# Review of minibinder edits against an Aneurinibacillus NIPSNAP domain-containing protein

Target sequence: MIFELRKYTAMPGKMPDLLKRFENHTLRLFKKHDMSIVGFWCAEIDDNSADEIFYLLTFKDRNHLETSWNQFFTDEEWIKVKKESEKNGPLVAGVKSTILRTPAFFREGHEERRRE

Starting binder: SQLLEELINVNLTHEDLEKLAQLSPAEQREIAQKFWEESDVKTIKKTNKKFTELVKKYPSSRYRAVLERFFGP

The predicted pose of the binder on its target:
Amino acid sequence: MIFELRKYTAMPGKMPDLLKRFENHTLRLFKKHDMSIVGFWCAEIDDNSADEIFYLLTFKDRNHLETSWNQFFTDEEWIKVKKESEKNGPLVAGVKSTILRTPAFFREGHEERRRE
Amino acid sequence: SQLLEELINVNLTHEDLEKLAQLSPAEQREIAQKFWEESDVKTIKKTNKKFTELVKKYPSSRYRAVLERFFGP
Repeated sequence: MIFELRKYTAMPGKMPDLLKRFENHTLRLFKKHDMSIVGFWCAEIDDNSADEIFYLLTFKDRNHLETSWNQFFTDEEWIKVKKESEKNGPLVAGVKSTILRTPAFFREGHEERRRE
Repeated sequence: SQLLEELINVNLTHEDLEKLAQLSPAEQREIAQKFWEESDVKTIKKTNKKFTELVKKYPSSRYRAVLERFFGP
């Protein structure tokens, strides 16, 4: 099991529209393509908190991650949503993706599938 | 631009992807916006399939970043 932490920076003034797209479309489309969301947050602590979103996805492995994202990118439903929501310009200024694994000490006993 | 024409005509090659990857993020966003404005859903889907095929064949964090900038949520 692996995770993908995604950090989004919204374009200036676009955070409400970006959050609305996640709420009304994107999170459901993740479920449609076997992309399990573990958590979804706005940054709370600094002056940039209004413009930063974090969310955590989980996948079985790298192949599952790649297959699901490729299906998501080519989904006509997603393409229609992105085209309409960005008709007046992009909503996202940047995305950072970090792929993560749980270290053995935190995964009590289940690591008998063995470490890579 | 020639890159924009290759995207609209579903004629993206590895060389085109490398050229896109050499542009700044702002330049990539500008081309992506024009491509999305000038293309219908079917064309966008076909070009996205070309993109994903190229990124799979030529794995690179730079190419993945372009793919995400063009087609990601």

All structures and binding outcomes here were predicted by computation, and none was measured.

1. Phe51Met left predicted binding essentially unchanged. Neither side chain at this position in the binder's fourth helix made a consistent contact with the target, and the starting design remained the incumbent.

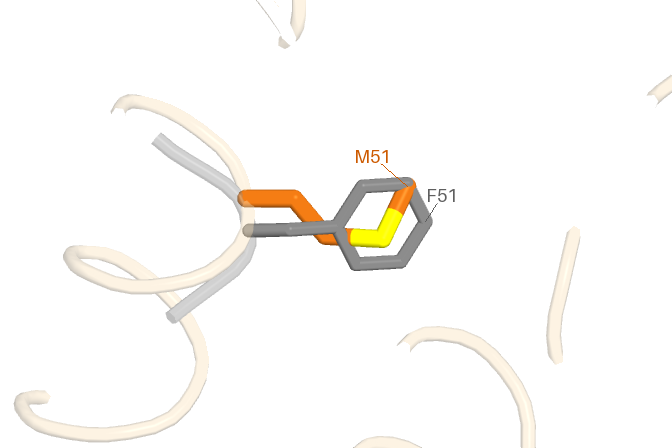
Phe51Met is shown with the old side chain gray and the new one orange, while target residues, otherwise blue, are too distant to appear. Each close-up shows one of several predicted models, with close polar atoms joined by dashes; the text counts only contacts that most of the models share.

2. Trp36Tyr, Ser39Ala and Phe51Met together improved predicted binding. In helix 3, the smaller Tyr36 lost target Ile79 but still lay against Lys82 and Lys83, and both it and loop residue Ala39 kept backbone hydrogen bonds to Lys83. Binder Arg29 gained contact with target Met11 and Pro90, and binder Arg69 added a backbone hydrogen bond to target Lys82. Phe51Met had been neutral alone, suggesting that one or both of the others mattered. All three were carried forward.

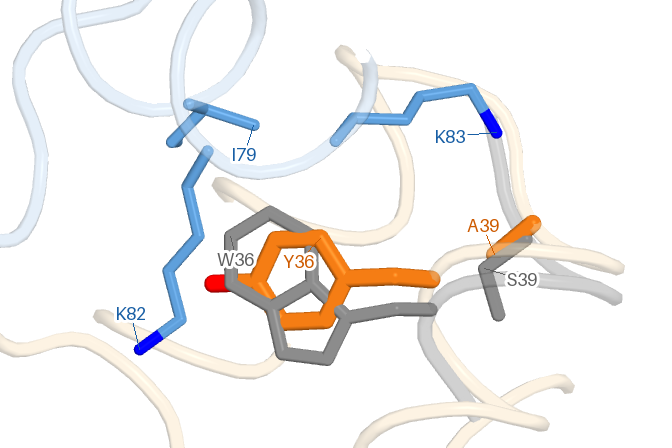
Trp36Tyr and Ser39Ala appear beside target Ile79, Lys82 and Lys83.

3. With Ile44Phe and Gly72Arg, predicted binding was greatly reduced. Ile44 in helix 4 had rested on target Ile79, and Gly72 in the terminal loop had hydrogen-bonded through its backbone to target Lys82. The variant could not be placed reliably on the target, so crowding by the larger side chains was only a possible explanation.

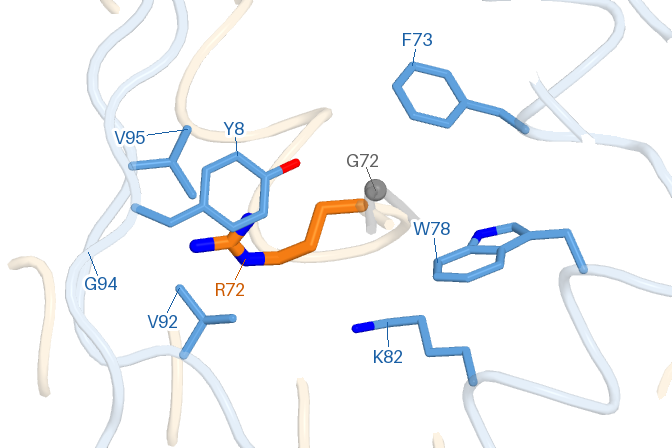
Gly72Arg is shown among target Tyr8, Phe73, Trp78 and Lys82.

4. Tyr36Phe with Lys45Arg reduced predicted binding. Phe36 retained the tyrosine's contacts, while Arg45 in helix 4 kept the salt bridge to target Glu76 and also reached Thr74. Binder Arg29 lost target Met11, but the contacts offered no clear explanation.

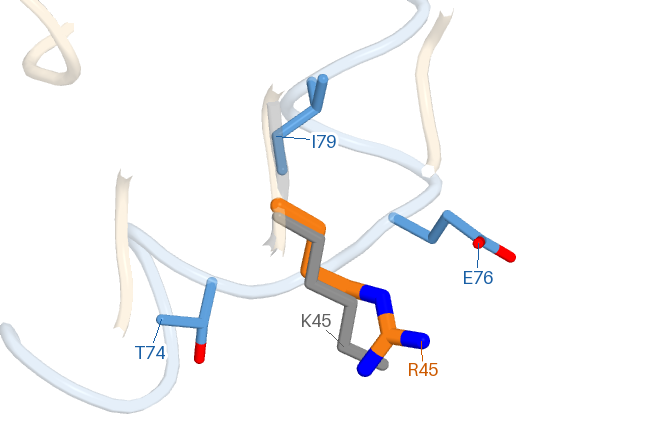
Lys45Arg appears with target Thr74, Glu76 and Ile79.

5. Glu68Asp made no appreciable difference to predicted binding and was not kept. The shorter acid in helix 5 still formed the salt bridge to target Arg6, suggesting that this pairing tolerated either length.

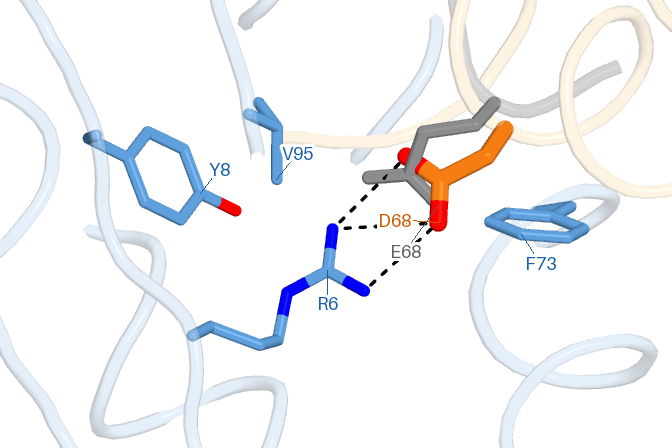
Glu68Asp is shown near target Arg6, Tyr8, Phe73 and Val95.

6. Combining Arg29Ala, Lys45Leu and Glu68Lys reduced predicted binding. Ala29 in helix 3 lost target Met11 and a hydrogen bond to the backbone of Ala93. Leu45 preserved packing but could not form a salt bridge with target Glu76, and Lys68 set a positive charge beside target Arg6. Losing both charge pairs was a plausible cause, though no edit was isolated.

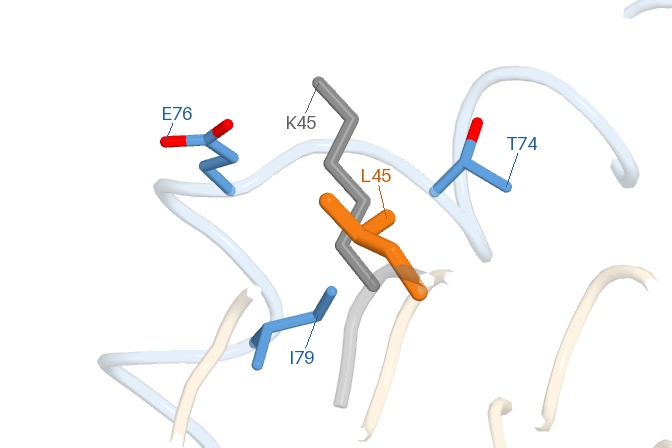
Lys45Leu appears alongside target Thr74, Glu76 and Ile79.

7. Val41Ala alone reduced predicted binding. In helix 4, valine had touched target Glu76, Ile79 and Lys80, whereas alanine reached only Lys80. The branched side chain probably filled space against this target helix that a methyl group could not.

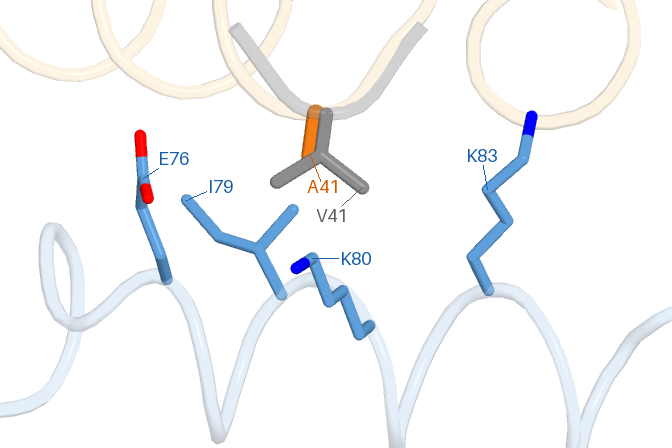
Val41Ala is shown with target Glu76, Ile79, Lys80 and Lys83.

8. For Arg29Glu, Arg64Ser and Phe71Lys, predicted binding was reduced. Glu29 lost target Met11 and Ala93 and only grazed Pro90, while position 64 had no lasting contact before or after. Lys71 in helix 5 still met target Phe73 and Trp78, and added Trp69, but brought a like charge near Arg6. That repulsion, the missing aromatic ring or the losses at position 29 could have been responsible.

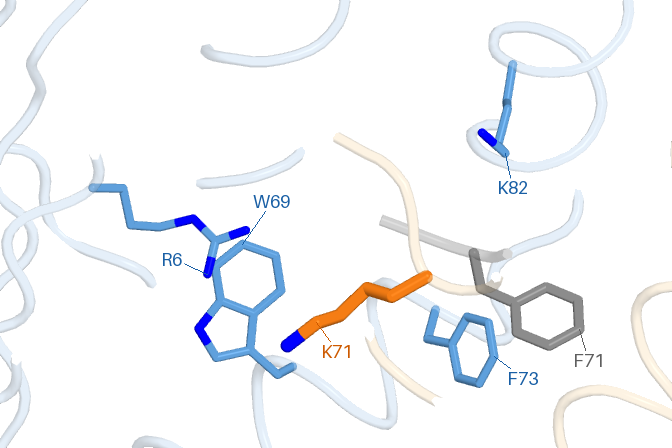
Phe71Lys appears among target Arg6, Trp69, Phe73 and Lys82.

9. Tyr36Phe by itself left predicted binding about the same, and the incumbent kept tyrosine. Contacts with target Lys82 and Lys83 survived, so the hydroxyl seemed dispensable. This pointed to Lys45Arg as the likely liability in variant 4, despite its conserved charge.

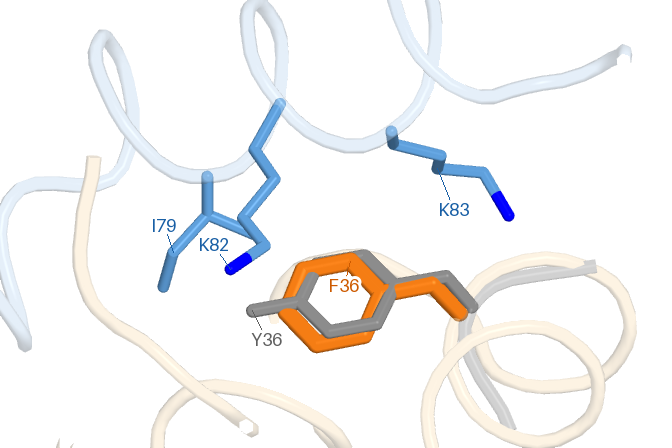
Tyr36Phe is shown beside target Ile79, Lys82 and Lys83.

10. Ile44Ala, Gly72Val and Pro73Tyr sharply reduced predicted binding. Ala44 scarcely reached target Ile79, and Val72 exchanged its backbone bond to target Lys82 for contact with Trp69 and Phe73. The binder's terminal proline had nestled among target Thr26, Phe30, Trp69, Phe72 and Trp78, with a backbone hydrogen bond to Tyr8; tyrosine instead lay against target Val92, Gly94 and Val95. Leaving that aromatic pocket probably contributed, although the edits could not be separated.

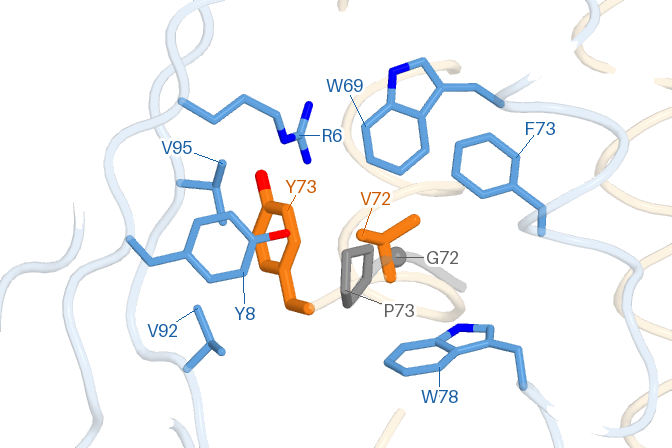
Pro73Tyr and Gly72Val appear with target Tyr8, Trp69, Phe73, Trp78, Val92 and Val95.

11. After Lys45Ile and Gly72Trp, predicted binding was greatly reduced. Ile45 gave up the salt bridge to target Glu76. Trp72 pressed against target Arg6, Trp69 and Phe73, while binder Glu68 lost its salt bridge to that arginine. The bulky ring may have disrupted more than its new contacts repaid.

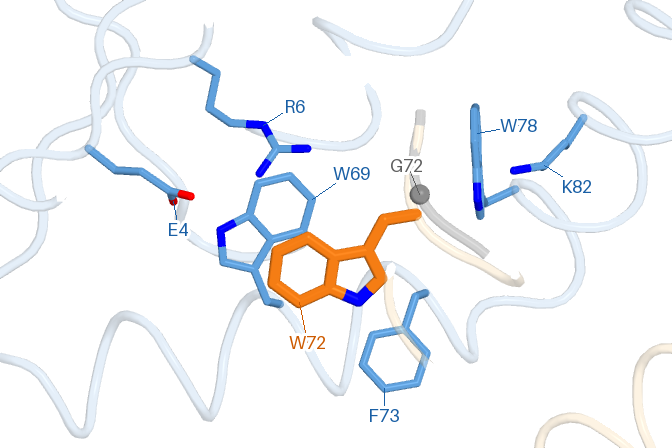
Gly72Trp is shown near target Arg6, Trp69, Phe73 and Lys82.

12. Arg29Gln plus Val41Trp brought a large reduction in predicted binding. Gln29 retained only target Pro90, and Trp41 lost target Glu76. Nearby, binder Ala39 lost its hydrogen bond to target Lys83 and binder Lys45 came away from target Ile79, suggesting that tryptophan was too large for this seam.

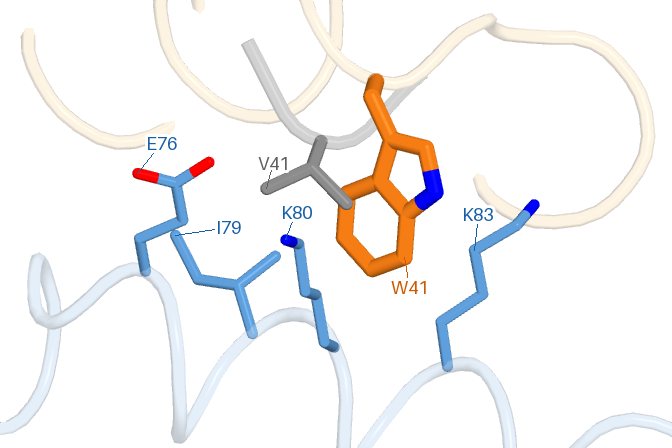
Val41Trp appears beside target Glu76, Ile79, Lys80 and Lys83.

13. Thr52Ile improved predicted binding and entered the incumbent. This helix 4 residue kept its contact with target Asn70 and now reached Phe73 as well, although binder Asn48 lost target Thr74. Replacing a hydroxyl with a larger hydrocarbon group likely gave the target's aromatic ring a better partner.

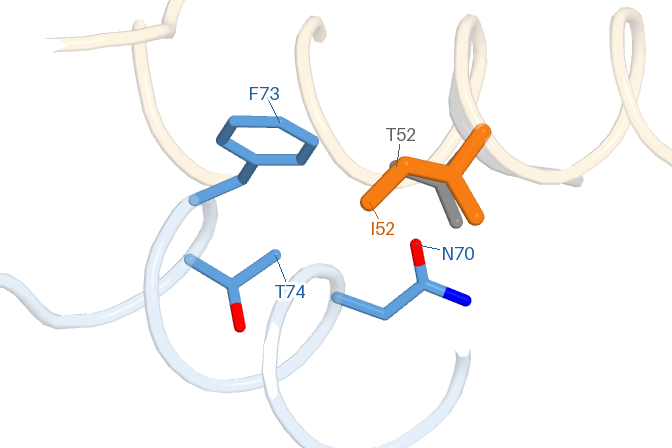
Thr52Ile is shown with target Asn70, Phe73 and Thr74.

14. With Glu30Ala and Asn48Ala, predicted binding improved, and both edits were carried forward. Position 30 in helix 3 had no stable target contact either way. Ala48 in helix 4 surrendered a hydrogen bond to the backbone of target Phe73 and only brushed that residue and Thr74, while binder Phe70 gained a backbone bond to target Lys82. Burying the polar amide may have cost more than its bond returned, but the contacts did not establish why the pair helped.

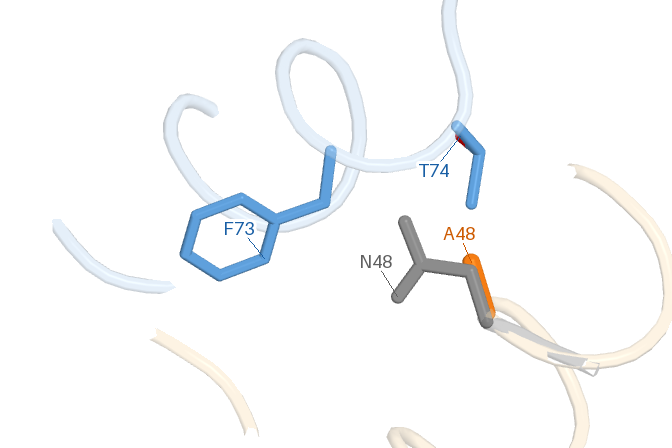
Asn48Ala appears next to target Phe73 and Thr74.

15. Arg29Gln alone left predicted binding roughly unchanged and was not adopted. Glutamine kept target Pro90 but lost Met11 and Ala93, perhaps offset by a new hydrogen bond from binder Gln33 to the backbone of target Glu86. Although the incumbent had changed since variant 12, this implicated Val41Trp in that large reduction.

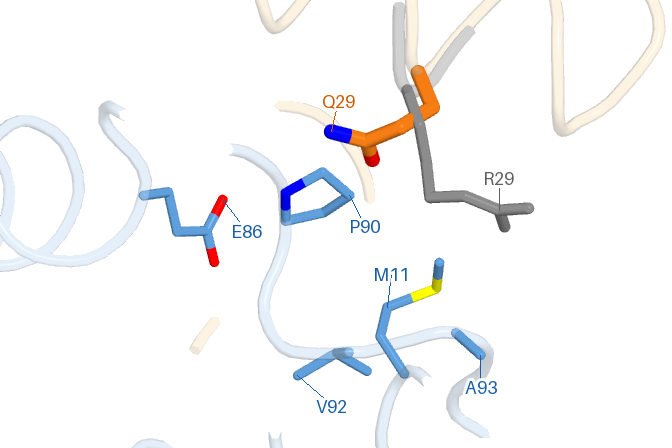
Arg29Gln is shown near target Met11, Glu86, Pro90 and Ala93.

16. Lys56Asn, Arg64Lys and Pro73Glu had little net effect on predicted binding, so the incumbent stood. The first two removed only marginal contacts, though Lys64 approached the like charge of target Arg62. Glu73 stayed against target Thr26, Phe72 and Trp78, adding a hydrogen bond to Thr26 and a salt bridge to Arg21. These polar partners may explain how an acid could replace proline in a largely aromatic pocket.

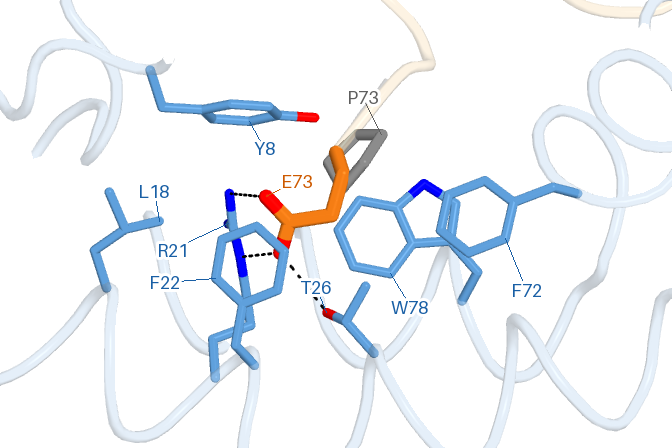
Pro73Glu appears among target Tyr8, Arg21, Phe22, Thr26, Phe72 and Trp78.

17. Under Lys42Arg, Arg69Asp and Phe70Tyr, predicted binding was effectively unchanged, and none was kept. Position 42 lost only a glancing contact with target Glu76. Positions 69 and 70 in helix 5 still bonded to target Lys82 through their backbones, which probably explained their tolerance of new side chains.

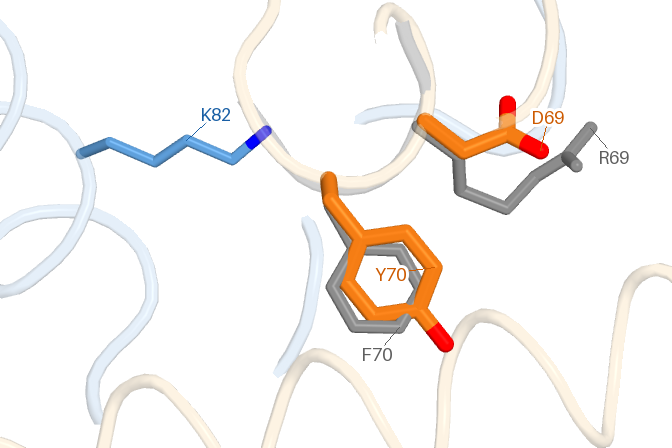
Arg69Asp and Phe70Tyr are shown with target Lys82.

The best design was variant 14, carrying Glu30Ala, Trp36Tyr, Ser39Ala, Asn48Ala, Phe51Met and Thr52Ile. Its predicted binding was greatly improved over the start, and its interface was modelled with confidence.

Final binder: SQLLEELINVNLTHEDLEKLAQLSPAEQRAIAQKFYEEADVKTIKKTAKKMIELVKKYPSSRYRAVLERFFGP

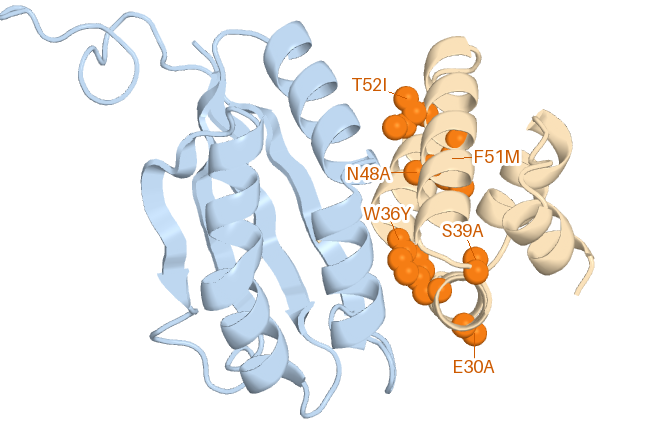
The final complex is shown with the target pale blue, the binder pale orange and side chains that differ from the start as orange spheres.

Along the target stretch from Glu76 to Lys83, the predictions favored a binder with tyrosine or phenylalanine at 36, valine at 41, isoleucine at 44 and lysine at 45. Size appeared to matter at 41, where variants with either alanine or tryptophan fared worse. Around target Phe73, they favored a nonpolar surface of binder Ile52, Leu67 and Phe71, with a small residue at 48. Leu67 was never varied, and positions 44, 45, 48 and 71 changed only alongside other edits.

Near the binder's end, the favored pattern was an acid at 68 facing target Arg6, backbone hydrogen bonds to target Lys82, glycine at 72, and proline or glutamate at 73 in the aromatic pocket. On evidence from combined edits, the predictions argued for avoiding positive charge near target Arg6, tyrosine at binder position 73 and, above all, added bulk at binder position 72.